# Substitutions in an antibody Fv against a thiamine-binding protein domain

Our target was a thiamine-binding protein domain-containing protein from Chloroflexota: MPPITVSFEVLPGGLPDKAATYAAVDAAIAVVAASGLPYRVGPMETTIEGEYDAIMAVIKQAQEAVLHAGATRVFTLIKVDYDPCGSTIAEKLAKYAE

Here is the starting Fv, with its heavy (HC) and light (LC) chains each numbered sequentially: VH: QVQLQESGPGLVKPSETLSLTCTVSGFDSDNPNFHWVRQAPGKGLEWLGVIIFRGITFYNTPFTSRLTISVDTSKNQFSLKLSSVTAADTAVYYCARLESIALLHWGQGTLVTVSS VL: EIVLTQSPDFQSVTPKEKVTITCRASQSIDALLHWYQQKPDQSPKLLIKHANQLESGIPSRFSGSGSGTDFTLTINSLEAEDAATYYCQQEYGHLLTFGQGTKLEIK

Predicted complex (target, then binder):
């Protein structure tokens, strides 16, 4: 299967302030970065390119990192471009190069 | 194509600091993911640690007090310092880059011997 | 710490045989397990990533399977050039560990 594209956003709950919340989100992004999958951090979400099961395992670990950073719960939003022919970040951005 | 090459002294005295540099071609300075792995003679592979974006590092537990990994993006290099070495630190040291969830690109390795 | 235990440590095998190497994790690692081949005096080479994804350029006689704690590398119809040491490696989270290795010799 060629790579697909998934975006996700973590919404940490139970942290005392905005700085703690952003630190928990940074912990999730570090998990994505450590995976070695192509990714892009956007203003509202992080987009990952790869095999479906690999991406979902990375997102699971990202949620666990938010809990380890002190959150008492995590609300996660996931969007999947599940295309058997493949889907890439570069392809989705190409329209802005025209 | 990413290429990696280890360099540094092949001989280090006990109690001193082992210092190695990995020179990288073709890497994205905004998305580092560089590892050190070692292999004692006749033994298996041992992961030492990684440096990723913003200089964030993770070290294997036995090495947390002795190991420093750093990156110099202006020189396309990342480095390892292992303090207070003993004969047990004699090994071939590899640098590697994690890509697409696995350690895809490896250097050729450099032997470091800890001896008086 | 996640410990990976390979079996066997060593195996002497005849060409054309099917070879199975196992890797057992001390806790679930989902499918975040990779296999490497290391020939004498060479750097490790990635064979299989994420339990069962064959890396580009690797012969189709290599395959991987498993999830959770139990993983298998299979070499169908072994060839002489497959004489090497094989390592499993996990990256659950961002702390990597390797199995102790399995050395294959060809008779």
């Amino acid at each position: 299967m060629p790579p697909i594209t998934v975006s996700f956003e973590v919404l940490p709950g139970g942290l005392p302030d905005k700085a703690a919340t952003y630190a928990a989100v940074d912990a999730a992004i570090a998990v994505v970065a450590a995976s070695g999958l192509p990714y892009r951090v956007g203003p509202m979400e992080t987009t990952i390119e790869g095999e479906y099961d690999a991406i979902m395992a990375v997102i699971k670990q990202a949620q666990e990192a938010v809990l380890h950073a002190g959150a008492t719960r995590v609300f996660t939003l996931i969007k999947v471009d599940y295309d058997p022919c493949g889907s890439t970040i570069a392809e989705k951005l190409a329209k802005y190069a025209e | 194509q990413v290429q990696l090459q280890e360099s540094g002294p092949g001989l280090v005295k006990p109690s001193e600091t082992l210092s190695l540099t990995c020179t990288v071609s073709g890497f994205d300075s905004d998305n580092p993911n560089f590892h050190w792995v070692r292999q004692a003679p006749g033994k298996g592979l041992e992961w030492l640690g990684v440096i990723i974006f913003r200089g964030i590092t993770f070290y294997n537990t036995p090495f947390t007090s002795r190991l420093t990994i750093s990156v110099d993006t202006s020189k396309n290099q990342f480095s390892l310092k292992l303090s207070s070495v003993t004969a047990a630190d004699t090994a071939v040291y590899y640098c590697a880059r994690l890509e697409s969830i696995a350690l895809l690109h490896w250097g050729q390795g450099t032997l470091v011997t800890v001896s008086s | 710490e996640i410990v990976l235990t390979q079996s066997p440590d060593f195996q002497s095998v005849t060409p054309k045989e099917k070879v199975t190497i196992t890797c057992r994790a001390s806790q679930s690692i989902d499918a975040l397990l990779h296999w490497y081949q290391q020939k004498p005096d060479q750097s490790p080479k990635l064979l299989i990533k994420h339990a069962n994804q064959l890396e580009s350029g690797i012969p189709s006689r290599f395959s991987g399977s498993g999830s959770g704690t139990d993983f298998t590398l299979t070499i169908n119809s072994l060839e002489a050039e497959d004489a090497a040491t094989y390592y499993c490696q996990q990256e659950y989270g961002h702390l990597l560990t390797f199995g102790q290795g399995t050395k294959l010799e060809i008779k």

Every structure and binding outcome that follows was computed, and none came from an experiment.

## Step 1: HC N31I and HC I101N

We begin on the heavy chain, where N31 in CDR-H1 grazed target Y39. HC I101, in CDR-H3, lay against target L37 and A54 and shared a backbone hydrogen bond with S35.

Substituting both was predicted to impair binding, so the starting design remained the baseline. The variant could not be placed reliably, but polar asparagine may have been a poor match for that nonpolar patch.

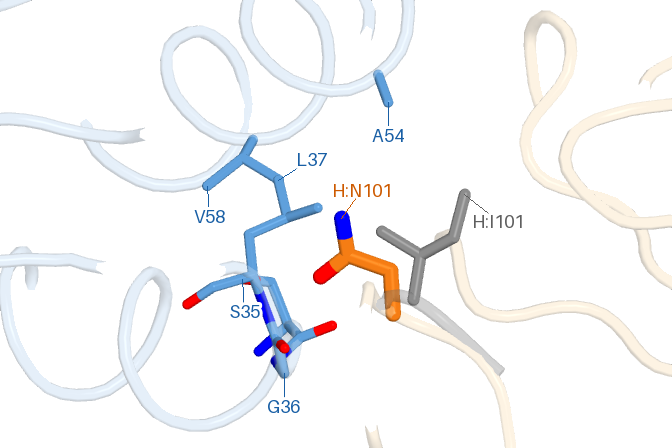
HC I101N overlaid on the baseline pose near target S35, L37 and A54, with the old side chain gray, the new one orange and target residues blue. Throughout, dashed lines are the polar contacts of just the one model drawn; some don't hold up in repeat predictions, and the text doesn't count them.

## Step 2: HC N33H and HC S100V

Both of these positions held the target's main chain. HC N33, in CDR-H1, hydrogen-bonded to target A33 and A34, while the backbone of HC S100, in CDR-H3, bonded to target G36.

The pair was inferior by the score and was dropped. With no trustworthy pose, we can only suspect that bulkier side chains disturbed those bonds.

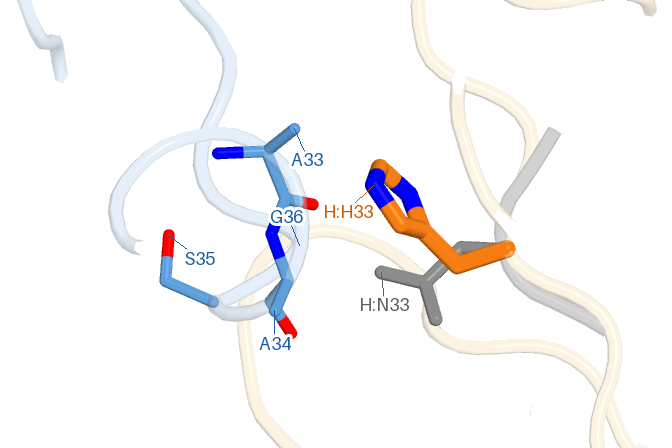
HC N33H overlaid on the baseline pose beside target A33 to G36.

## Step 3: HC F53I and LC Y92H

HC F53, in CDR-H2, covered the helical target residues I29 and A33. LC Y92, in CDR-L3, leaned on target Q61 and hydrogen-bonded to E64.

Predicted binding was essentially unchanged, and the baseline stood. HC I53 retained only target A33, LC H92 made no lasting contact, and LC G93 lost its bond to target Q61. A closer fit of LC H94 against target V31 may have compensated.

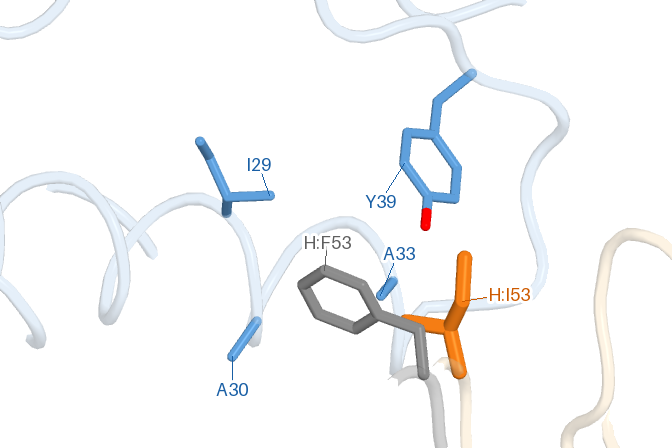
HC F53I with target I29, A30, A33 and Y39.

## Step 4: LC A31F and LC H94T

Now consider LC A31, in CDR-L1, which had no stable partner, and LC H94, in CDR-L3, which brushed target V31 and A34.

These substitutions were computed to be favorable and became the new baseline. LC F31 rested on target D53, which LC H50 released, while LC T94 made no consistent contact. HC I101 also settled against target S35. The added ring plausibly covered surface beyond alanine's reach, although neither substitution was tested alone.

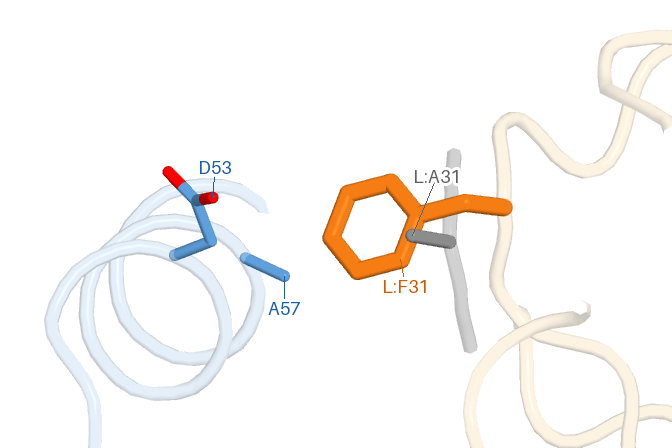
LC A31F with target D53 and A57.

## Step 5: HC I52W

In CDR-H2, HC I52 sat on a helix face formed by target A30, A33 and A34.

Tryptophan was predicted to impair binding severely and was discarded. No reliable pose emerged. Alanines let a helix approach closely, so there was probably too little room for a rigid double ring.

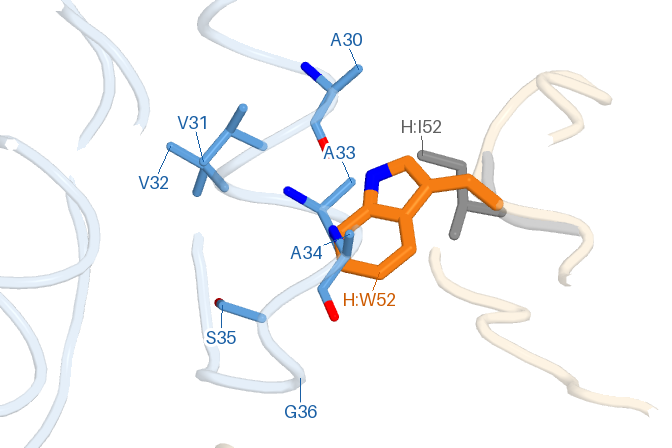
HC I52W overlaid on the baseline pose along target A30 to G36.

## Step 6: LC E91L

LC E91, in CDR-L3, made only glancing contact with target Q61.

The leucine variant was far superior by the score and took over as the baseline. Yet LC L91 merely skimmed target A34 and Q61. Its neighbor LC Y92 engaged target Q61 and E64, including a hydrogen bond to E64, while HC I52, HC I101 and LC H50 each lost some packing.

Direct contacts hardly explain so large an effect. One possibility is that leucine removed the cost of partly burying an unpaired charge.

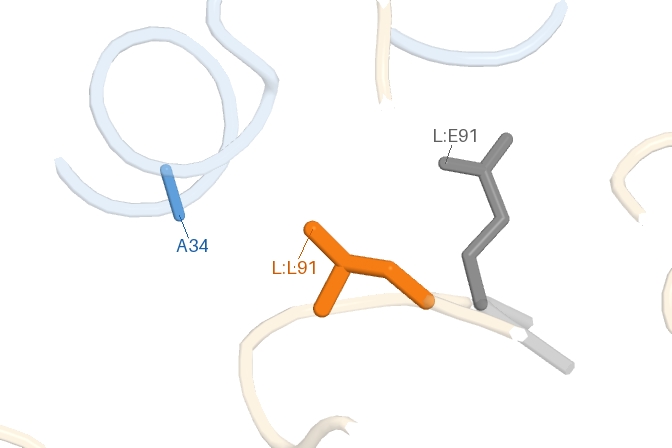
LC E91L with target A34.

## Step 7: LC Y92N

Next door in CDR-L3, LC Y92 now lay across target Q61 and E64 and hydrogen-bonded to the latter.

Asparagine was computed to be about neutral and was not adopted. It scarcely reached target Q61, but LC L32 gained contact with target A57, and LC T94 with target A30. The tyrosine's contacts were apparently replaceable.

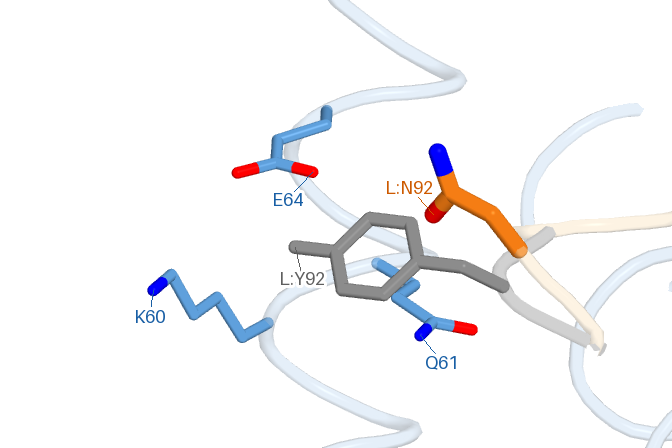
LC Y92N with target K60, Q61 and E64.

## Step 8: LC D30Y and LC Y92N

Here the same substitution opposite target Q61 and E64 was joined by one in CDR-L1, where LC D30 formed a salt bridge with target K60.

This combination was computed to be unfavorable, leaving the baseline in place. LC Y30 contacted target A57 and K60 and hydrogen-bonded to the lysine, while LC N92 bonded to target Q61. Since LC Y92N alone had been neutral, suspicion falls on LC D30Y: an uncharged hydrogen bond probably could not replace the charge pair.

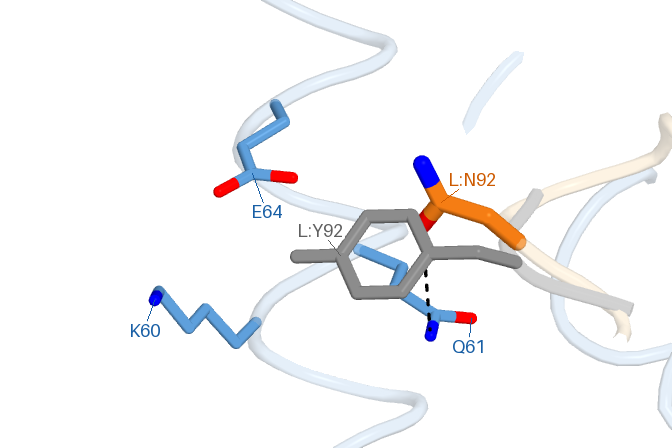
LC Y92N in the double variant, with target K60, Q61 and E64.

## Step 9: LC Q53Y and LC G93N

LC Q53, in CDR-L2, hydrogen-bonded to E51 in a target loop. LC G93, in CDR-L3, bonded through its backbone to target Q61.

The variant was inferior by the score and was set aside. LC Y53 hardly met target E51. LC N93 preserved the backbone bond and reached target V31, but LC Y92 stopped packing against target E64. Either the lost polar bond or crowding in CDR-L3 could have been responsible.

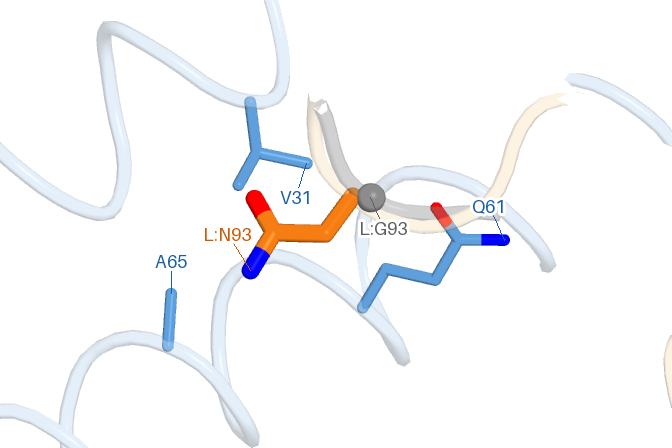
LC G93N with target V31, Q61 and A65.

## Step 10: HC N31Q and HC I101F

Back in CDR-H1, HC N31 by now rested on target Y39. HC I101, in CDR-H3, held target S35 through packing and a backbone hydrogen bond.

Together, the substitutions were predicted to improve binding, and both entered the baseline. HC Q31 stayed on target Y39 and added a hydrogen bond to its backbone. HC F101 kept the hold on target S35 and spread over L37, A54 and V58. Glutamine's longer reach and the ring's broader nonpolar surface may both have helped, but we cannot separate them.

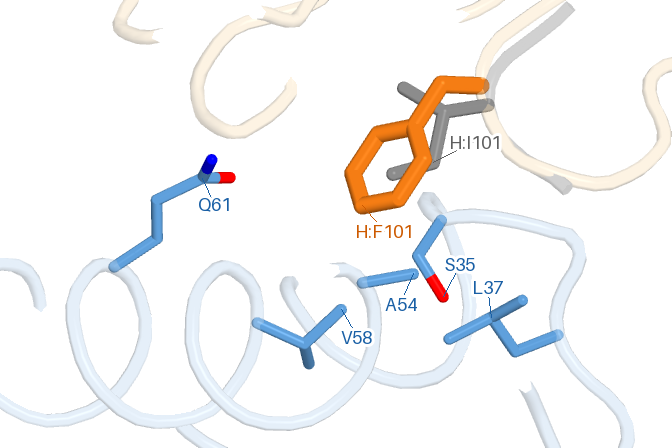
HC I101F with target S35, L37, A54 and V58.

## Step 11: HC N33F and LC D30S

Recall that HC N33, in CDR-H1, bonded to the backbone of target A33 and A34, and that LC D30, in CDR-L1, paired with target K60.

Replacing them was computed to be unfavorable, so both stayed. HC F33 lay against target A33, G36, L37 and Y39 without hydrogen bonds, LC S30 found no regular partner, and HC F101 left target A54. The extra packing seemingly did not repay the lost polar interactions.

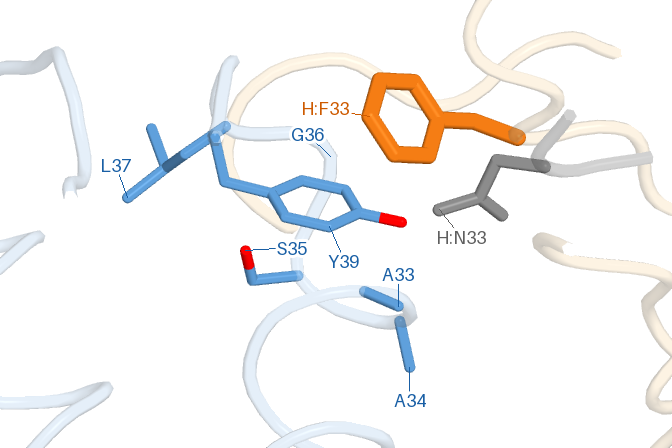
HC N33F with target A33 to L37 and Y39.

## Step 12: LC L91K and LC Y92F

In CDR-L3, LC L91 lightly touched target A34 and Q61, while LC Y92 covered target Q61 and E64 and hydrogen-bonded to E64.

The pair was predicted to impair binding and went no further. LC K91 packed against target A34 and bonded to its backbone. LC F92 kept the ring contacts without the hydrogen bond, and HC F101 lost target A54. As LC position 92 had tolerated change before, the return of a charge at 91 was the likelier cause.

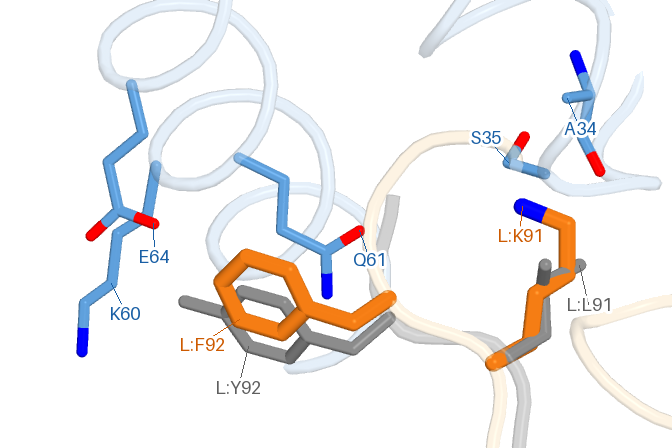
LC L91K and LC Y92F with target A34, Q61 and E64.

## Step 13: HC N33W

This time HC N33, the CDR-H1 partner of the target backbone at A33 and A34, changed alone.

Tryptophan was inferior by the score, and the baseline held. It bonded to target A33 and covered G36 through Y39, but the bond to A34 disappeared. HC I52, F53 and F101 all lost contacts, suggesting that its bulk pushed neighboring side chains off the target.

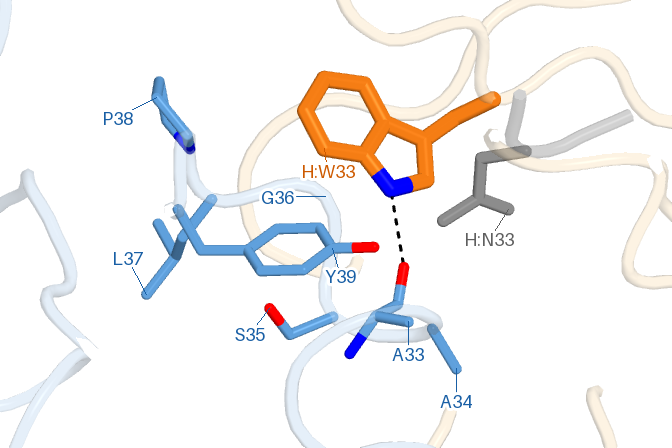
HC N33W with target A33 to Y39.

## Step 14: HC I52M

At this point HC I52, in CDR-H2, touched target A30 and A33.

Methionine was roughly equivalent by the score, so isoleucine was retained. HC M52 shifted to target A33 and A34, LC T94 also reached A34, and HC F101 lost target A54. A flexible chain could presumably adapt where tryptophan could not.

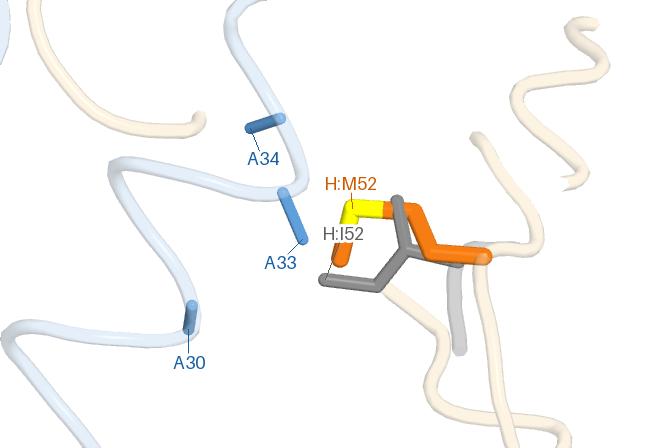
HC I52M with target A30, A33 and A34.

## Step 15: HC F53L and LC Y92H

HC F53, in CDR-H2, still rested on target I29 and A33, and LC Y92, in CDR-L3, on target Q61 and E64.

The substitutions left predicted binding about level and were not carried forward. HC L53 met target A33 and Y39, while LC H92 contacted target Q61 and bonded to E64. Packing elsewhere showed gains and losses that may have canceled out.

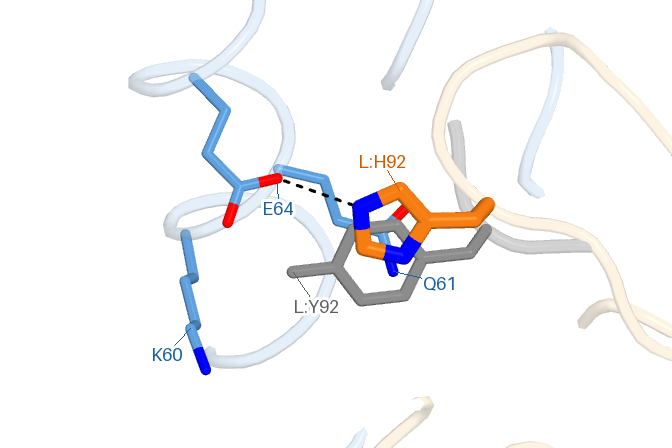
LC Y92H with target K60, Q61 and E64.

## The design with HC N31Q and I101F, and LC A31F, E91L and H94T

The best of the series was the baseline from step 10, which was far superior to the start by the score and had a confidently modelled interface.

Its sequence was: VH: QVQLQESGPGLVKPSETLSLTCTVSGFDSDQPNFHWVRQAPGKGLEWLGVIIFRGITFYNTPFTSRLTISVDTSKNQFSLKLSSVTAADTAVYYCARLESFALLHWGQGTLVTVSS VL: EIVLTQSPDFQSVTPKEKVTITCRASQSIDFLLHWYQQKPDQSPKLLIKHANQLESGIPSRFSGSGSGTDFTLTINSLEAEDAATYYCQQLYGTLLTFGQGTKLEIK

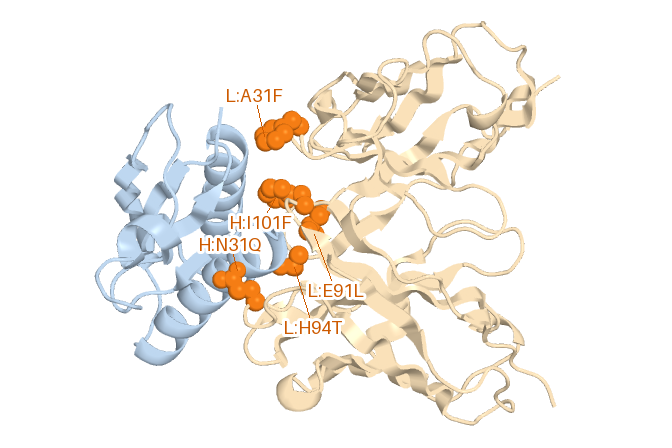
The whole final complex, with the target pale blue, the Fv pale orange and side chains that differ from the start as orange spheres.

So what did this target want from a binder? The predictions favored a medium-sized nonpolar side chain at HC 52, against the target's alanine-rich helix face, and uncharged leucine at LC 91. They also favored phenylalanine at HC 101 over target L37, A54 and V58, phenylalanine at LC 31 over target D53 and A57, and glutamine at HC 31 beside target Y39, although each arrived as half of a pair.

Among polar contacts, the predictions favored keeping asparagine at HC 33 against the target backbone and aspartate at LC 30 opposite target K60. The best design also preserved the backbone bonds from CDR-H3 to target S35 and G36. HC 53 and LC 92 were more forgiving.

The things to avoid, by these predictions, were tryptophan at HC 52, aromatic rings at HC 33, a charge at LC 91, and trading the salt bridge for extra packing.